Side-chain recognition between a minibinder and a PCI domain-containing protein

A lone tryptophan sits midway along a helix of the target, a PCI domain-containing protein from Sordariales. Nonpolar side chains extend along the helix on either side of it, and a neighboring loop and two more helical segments complete the site. The binder is a 63-residue minibinder. All structures and binding effects described here are computed, and none is measured.

Target sequence: MEQAKALNALEPFLALSKSATSPRAAADLVVRATSAPNTYIFTELLQTPQIQALALSDEFSPYLTLLRIFCHGTYSSYLSTPGLPELNDAQRLKLRQLSLLTLAKKDGSSSNGASPALDYASLQKALDLPSRQALEELVISAIYAGLIKAQLNPKASRVQIDSVSPLRDVAPTTISSLLSSLKAWAGRCDATLESLSCQMTQLRAEADRRAARAAARAREVDALVEKEKTAVTSPQGQQAQQSQTSPVAAARRGTK

Starting binder sequence: SPHPGSLAGRYETTRALRQDIADVIDVVERAIDARDAGDDDTAAELRIQVLKMLRMIHIKFGV

Modelled complex:
Amino acid sequence: MEQAKALNALEPFLALSKSATSPRAAADLVVRATSAPNTYIFTELLQTPQIQALALSDEFSPYLTLLRIFCHGTYSSYLSTPGLPELNDAQRLKLRQLSLLTLAKKDGSSSNGASPALDYASLQKALDLPSRQALEELVISAIYAGLIKAQLNPKASRVQIDSVSPLRDVAPTTISSLLSSLKAWAGRCDATLESLSCQMTQLRAEADRRAARAAARAREVDALVEKEKTAVTSPQGQQAQQSQTSPVAAARRGTK
Amino acid sequence: SPHPGSLAGRYETTRALRQDIADVIDVVERAIDARDAGDDDTAAELRIQVLKMLRMIHIKFGV
């Protein structure tokens, strides 16, 4: 749902890129796309010829570099790169939110199923935030935007990350780390498949054992009824013989 | 088809997810190969495909 919204939110800018034939128009499009609400994935826009052509303009090539930072970089990357355009408030918020996603992912969010926690001081430094309140407001804004699920722990000065939405673009430099994570995920799926297979086998075996015990018990009951019927030649003796054609164990099927 | 909450249903769901993850791994390996060969255009296209596939997995399985 959230990923579908992000794709749809970028689509108007992808359409506009086809007519952005001047460097000024392409640079304006970069600013508009990075300022736009509910727009977090920029790789497709980055790869358009019109945006790539910004590299040929000395005046506007910083906007290409800026868009690359929004694709794969952090707020620290922005601050450490000279010659970039000044960010407006919307862009500043978005780059900090995207940086939070990157930081939350790097701190081993997948290591053992336990939620990783990020230190307030480290986050403030990485995001260039002046106060704990500013950091808490940023995290809350990311939660409301659906970018992360997290809990603030002010007493421990940590942010507990429960999950991170898959909204950050895959950088050329991080793709090997992604491969490692995917292989680990595949391994966990393999373990789950084996566990479920074992459980199904165990349930079938237990159902078979219960059916066997019930059938043995039914045969024992039938033998006692036959013993009492042979002592008293009566219509009940014939009823017991007629009723013993359906052992209880045969009705115990369908356990998955 | 098995009910989604049953053991058989959970097995089929996990098997389907595992196959989709295998498909993503293949594209990631191809993207790495393209990058290492210096084919930056192909590598970038494959990275976009990876992101789209991961988003589809998220939609299909809630992960």

The binder's first helix follows the target helix that carries W185, from I175 to L203. Its second helix meets the preceding target loop and the regions around target Q3 and E44. Each candidate makes one replacement in the incumbent, the best binder so far.

Candidate 1. The read on L7→P is that predicted affinity probably does not differ. Binder L7, early in the first helix, rests against target Q199, M200 and L203, whereas proline only grazes them and L196. Close packing at this end appears to matter little, and the starting design remains the incumbent.

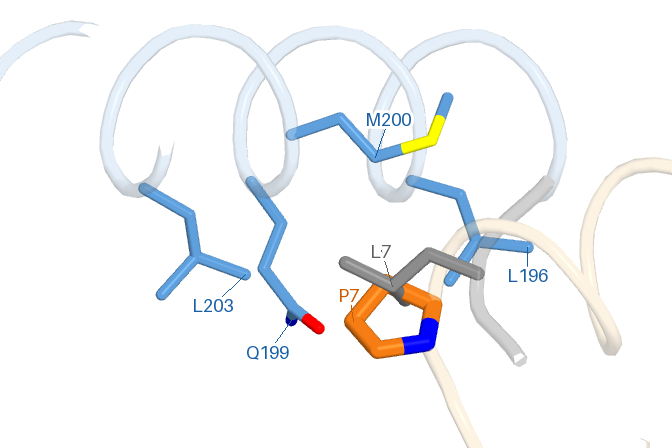
Binder L7→P beside target L196, Q199, M200 and L203, with the old side chain gray, the new one orange and target residues blue. These views use one predicted model apiece and draw its polar contacts as dashes; the text follows the consensus of the predictions, so the two can differ.

Candidate 2. Predicted binding with V28→A holds. Valine in the first helix meets target I175 and L179, which the smaller alanine scarcely reaches. The salt bridge from binder K52 to target E44 also disappears, while binder R55 forms one with the same glutamate, perhaps in compensation. The incumbent stays.

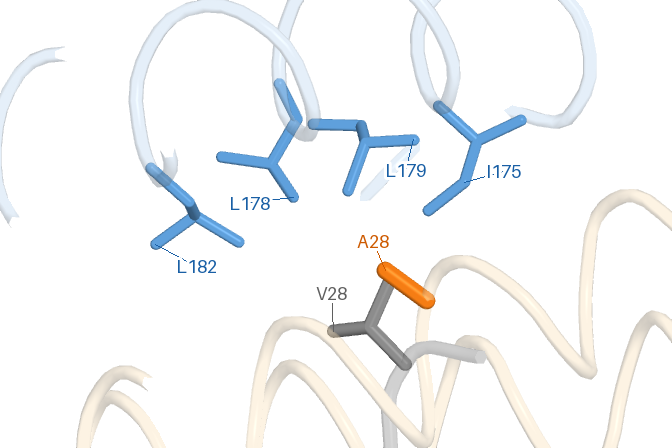
Binder V28→A with target I175, L178, L179 and L182.

Candidate 3. A44→V merits a look because it is predicted to improve binding. Both side chains touch target Q47 from the second helix, though valine offers more nonpolar surface. Elsewhere, binder L51 and L54 gain contact with target P166 and binder H58 hydrogen-bonds to target S165, while binder R55 leaves target I41. The benefit may come from better seating against the loop. This candidate becomes the incumbent.

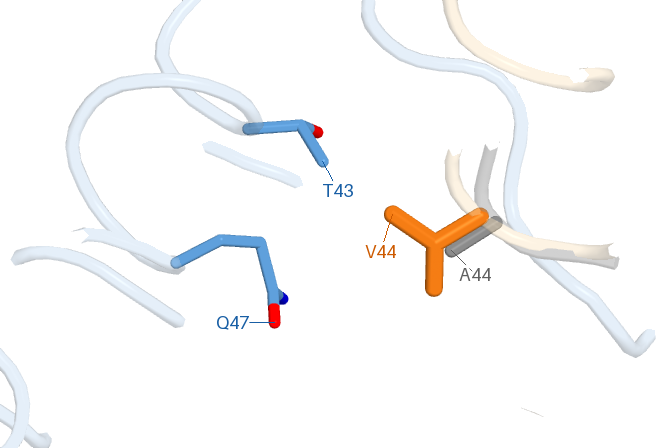
Binder A44→V with target T43 and Q47.

Candidate 4. The R47→M variant shows reduced binding in the model. From the second helix, arginine donates a hydrogen bond to the backbone of target V170 and lies against V170, P172 and I175. Methionine still touches V170 and I175, but it has no side-chain donor and misses P172. The lost bond is a likely cause, although other contacts also lapse, including that of binder L54 with target L178. Arginine is retained.

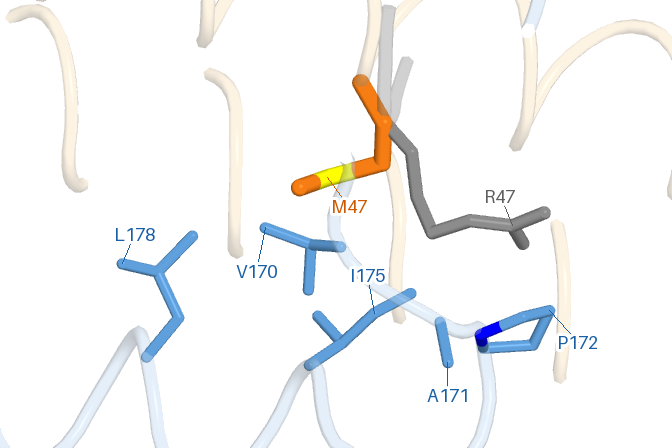
Binder R47→M with target V170, P172 and I175.

Candidate 5. The expected effect of V28→K on affinity is severely detrimental. Lysine keeps valine's contact with target L179, gives up I175 and forms a salt bridge with target E44. The binder shifts, its I25 and I32 leaving target L179 and its R35 losing a hydrogen bond to target P172. A long, charged side chain seems to disrupt this nonpolar patch more than a new ion pair can repay. The incumbent stands.

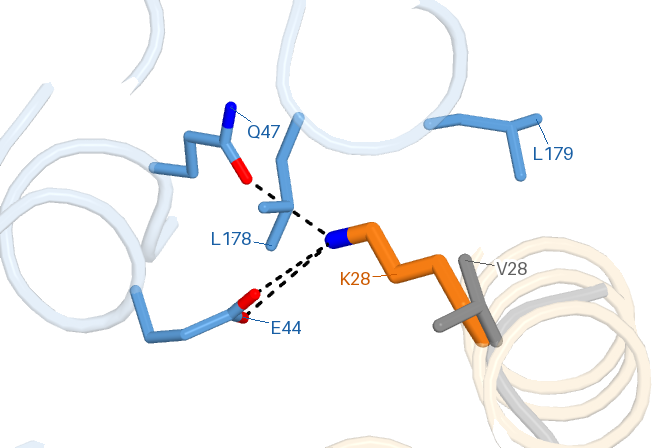
Binder V28→K with target E44, Q47, L178 and L179, the old binder overlaid on the new pose.

Candidate 6. Variant E29→I, modelled against the target, loses affinity. Glutamate in the first helix touches target L179 and pairs with target K183. Isoleucine preserves only the L179 contact, and binder R47 also loses its packing against target V170. The charge pair probably contributes something that hydrocarbon cannot supply, and glutamate stays.

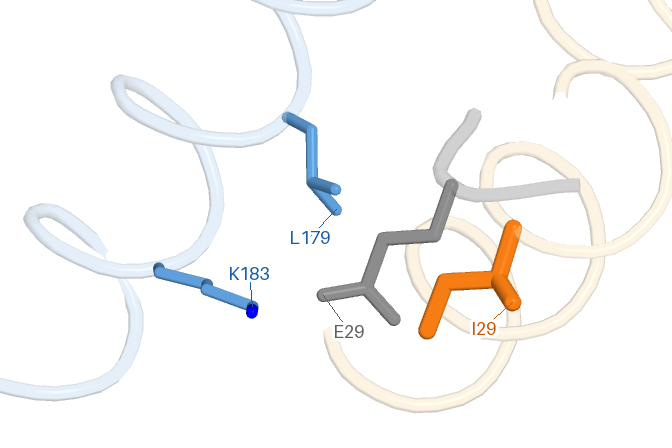
Binder E29→I with target L179 and K183.

Candidate 7. For L7→A, the computed verdict is probably no real difference. Like proline, alanine merely brushes target Q199, M200 and L203, where the binder's leucine makes full contact. Two dissimilar replacements now suggest that this position contributes little. The incumbent is unchanged.

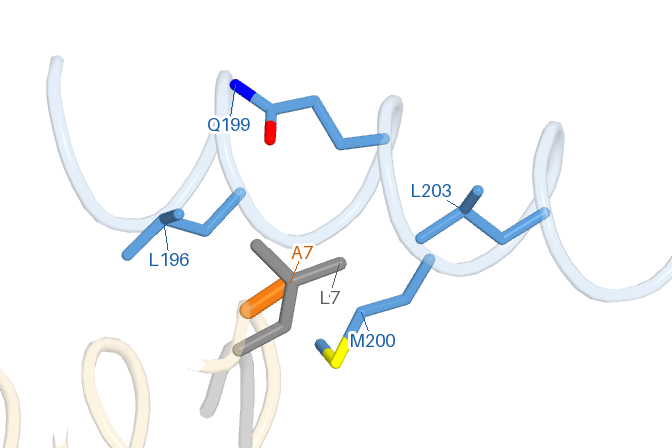
Binder L7→A with target L196, Q199, M200 and L203.

Candidate 8. Binding with T14→V is predicted to hold steady. Valine exchanges threonine's hydroxyl for a methyl group and meets the same target residues, C189, T192 and L193. The shared branched shape may matter more than polarity at this point on the first helix. Threonine is kept.

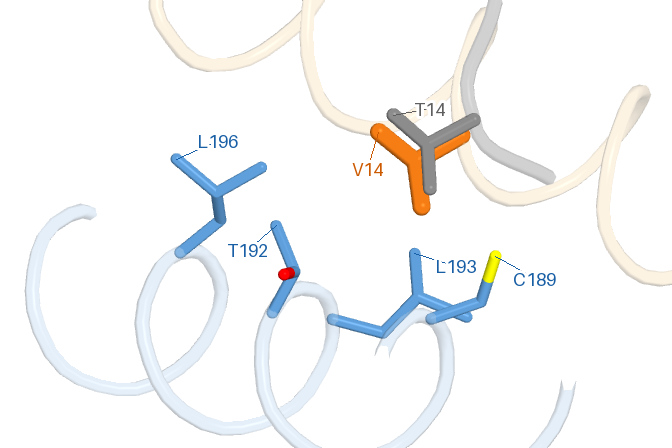
Binder T14→V with target C189, T192, L193 and L196.

Candidate 9. R35→Q deserves attention because it strengthens modelled binding. Late in the first helix, arginine hydrogen-bonds to the backbone of target P172. Glutamine preserves that bond and also settles against the proline. Its shorter, neutral side chain plausibly delivers a donor with a closer fit. The replacement joins V44 in the new incumbent.

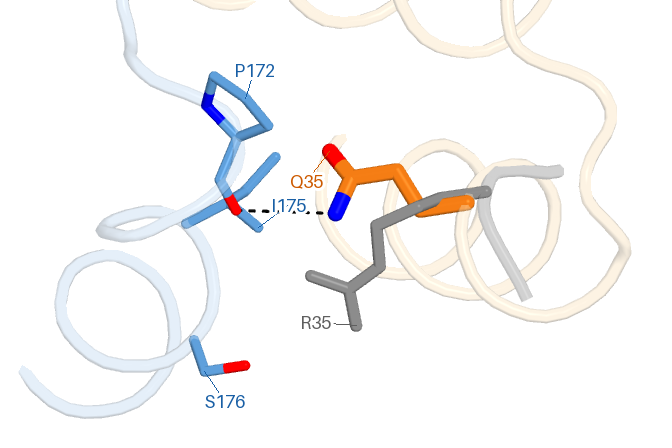
Binder R35→Q with target P172, I175 and S176.

Candidate 10. The H58→F variant shows unchanged predicted binding. In the incumbent, this second-helix histidine lies against target S165 and P166, while phenylalanine lies against Q3 and P166. Either ring can apparently cover the proline, and the replacement is not carried forward.

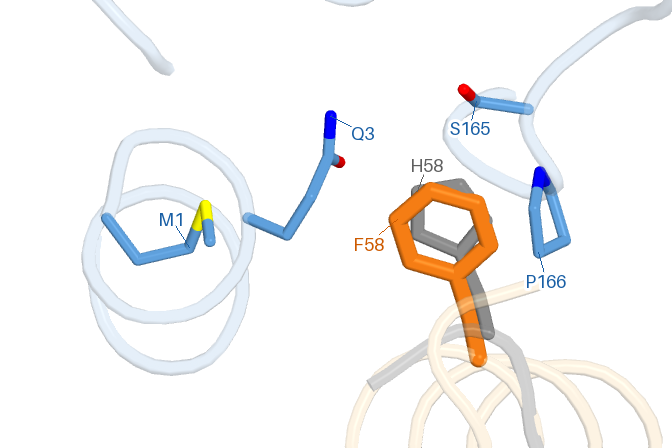
Binder H58→F with target Q3, S165 and P166.

Candidate 11. The computed effect of R47→M, now in the binder carrying Q35, is strongly detrimental. Methionine again forfeits the hydrogen bond to target V170 and the contact with P172. Binder Q35 also stops packing against that proline, which may explain the heavier penalty this time. New contacts elsewhere, such as binder I57 with target W185, do not make up for it, and the incumbent stays.

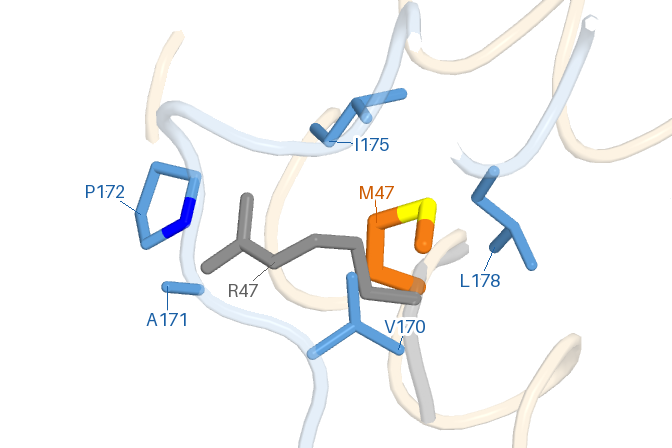
Binder R47→M with target V170, A171, P172 and I175.

Candidate 12. Variant R47→W, assessed against the target, suffers a large predicted loss of affinity. Tryptophan covers target V170, I175 and L178 but makes no backbone hydrogen bond. Binder I25 and I32 lose target L179, and binder V28 loses target I175, as though the bulky ring props the first helix away. Nonpolar surface again seems a poor substitute for arginine, which is retained.

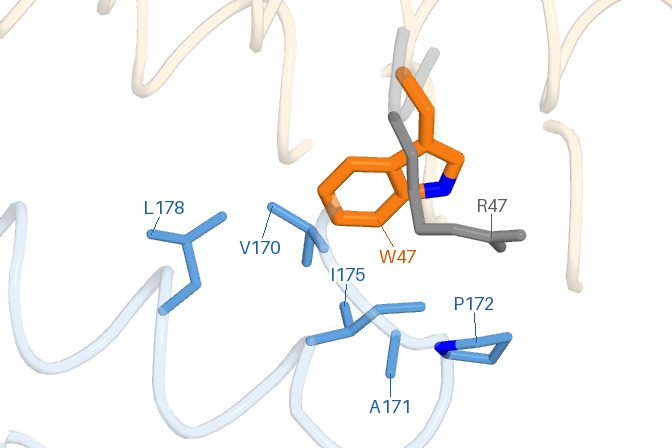
Binder R47→W with target V170, P172, I175 and L178.

Candidate 13. The read on V44→F is a probable loss in computed affinity. Phenylalanine keeps valine's contact with target Q47 and adds T43, but binder I48 loses target E44. Since valine outranks both alanine and phenylalanine, the position appears to suit an intermediate size. V44 remains.

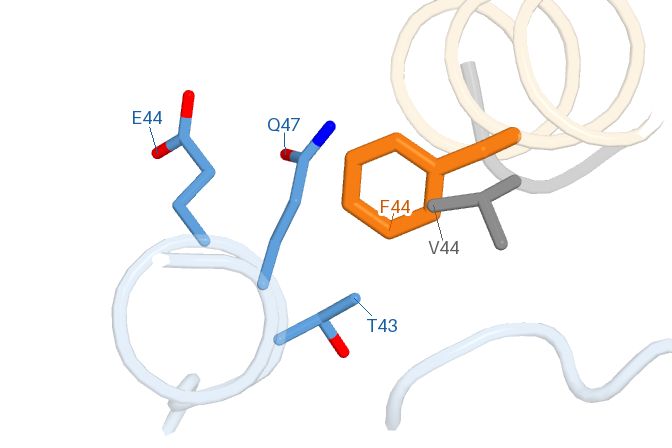
Binder V44→F with target T43, E44 and Q47.

Candidate 14. Binding with R55→I is expected to improve. Arginine in the second helix contacts target I41, P166 and L167, all nonpolar, and has no salt bridge in the incumbent. Isoleucine keeps P166 and L167 and trades I41 for target L7. Binder K52 also reaches target L7, and binder H58 hydrogen-bonds to target Q3. A compact hydrocarbon probably suits these surroundings better than an unpaired charge. This candidate becomes the incumbent.

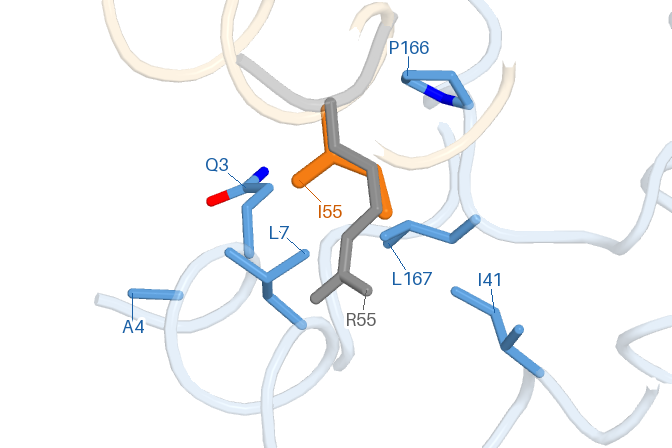
Binder R55→I with target L7, I41, P166 and L167.

Candidate 15. R18→E is of interest because it leaves predicted binding about where it is. Arginine in the first helix forms a salt bridge with target D190 and also touches A186, C189 and L193. Glutamate retains only C189 and puts a negative charge near D190. The contacts do not explain why this is tolerated. The incumbent keeps R18.

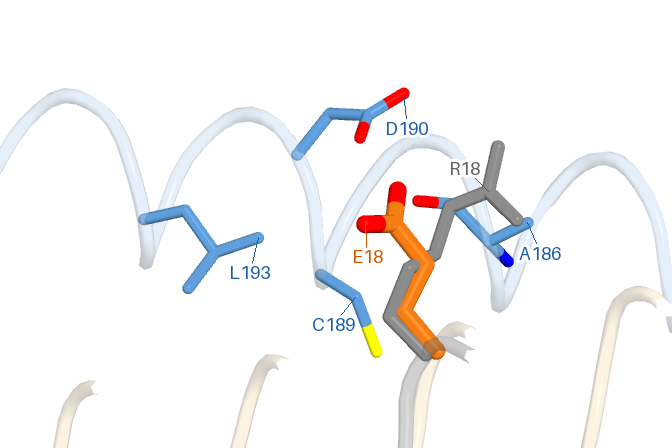
Binder R18→E with target A186, C189, D190 and L193.

Candidate 16. The R10→K variant shows essentially the same modelled binding. Both side chains lean on target L196 from the first helix, and both carry a positive charge on a long aliphatic stem, which presumably makes them interchangeable. The incumbent stands.

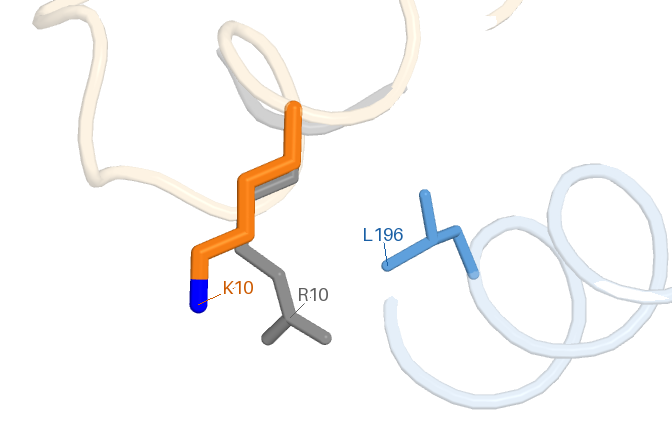
Binder R10→K with target L196.

Candidate 17. No real effect on affinity is expected from L51→Q. Leucine in the second helix contacts target I41, P166 and R168. Glutamine touches I41 and V170 and hydrogen-bonds to the P166 backbone, while binder I55 moves from target P166 to I41. The new bond may offset the loss of nonpolar surface. Leucine is kept.

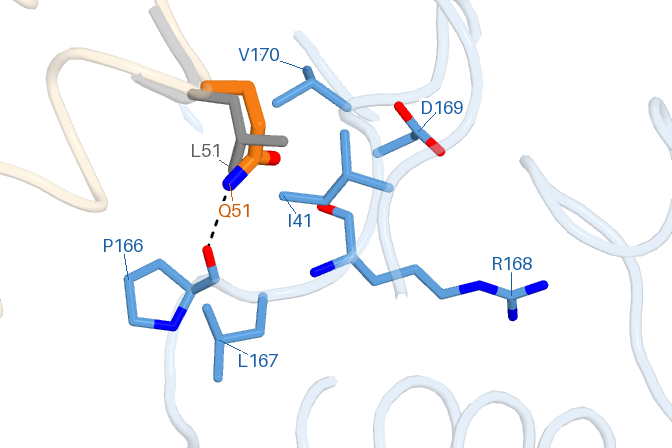
Binder L51→Q with target I41, P166, R168 and V170.

The best design overall is candidate 14, which carries R35→Q, A44→V and R55→I. Its interface is modelled with confidence, and its predicted binding is far better than that of the starting design.

Final binder sequence: SPHPGSLAGRYETTRALRQDIADVIDVVERAIDAQDAGDDDTAVELRIQVLKMLIMIHIKFGV

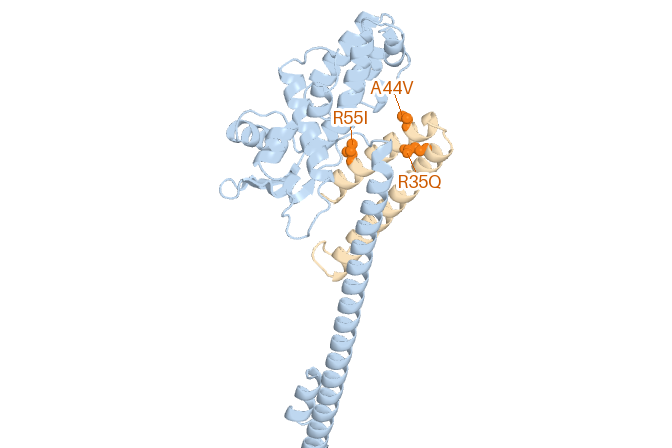
The final complex, with the target pale blue, the binder pale orange and the side chains from R35→Q, A44→V and R55→I as orange spheres.

The predictions favor a binder that fits closely around the target loop from S165 to A171 and the start of the following helix. They call for hydrogen-bond donors facing the backbone there: arginine at binder position 47 for target V170, and glutamine at 35 for target P172. They also favor moderately sized, branched hydrocarbons, with valine at binder position 44 against target Q47 and isoleucine at 55 against target L7, P166 and L167. Glutamate is preferred at binder position 29, opposite target K183, although the salt bridge from binder R18 appears dispensable.

Binder L17, I21, I57 and V63 surround target W185 in the model, but no candidate tests them. Binder positions 7, 10, 14, 18, 51 and 58 tolerate the replacements tried, and 28 accepts alanine as well as valine. The changes to avoid, on these predictions, are lysine in the nonpolar patch at 28, a bulky ring at 44, and hydrophobic replacements that sacrifice the salt bridge at 29 or the backbone hydrogen bond at 47.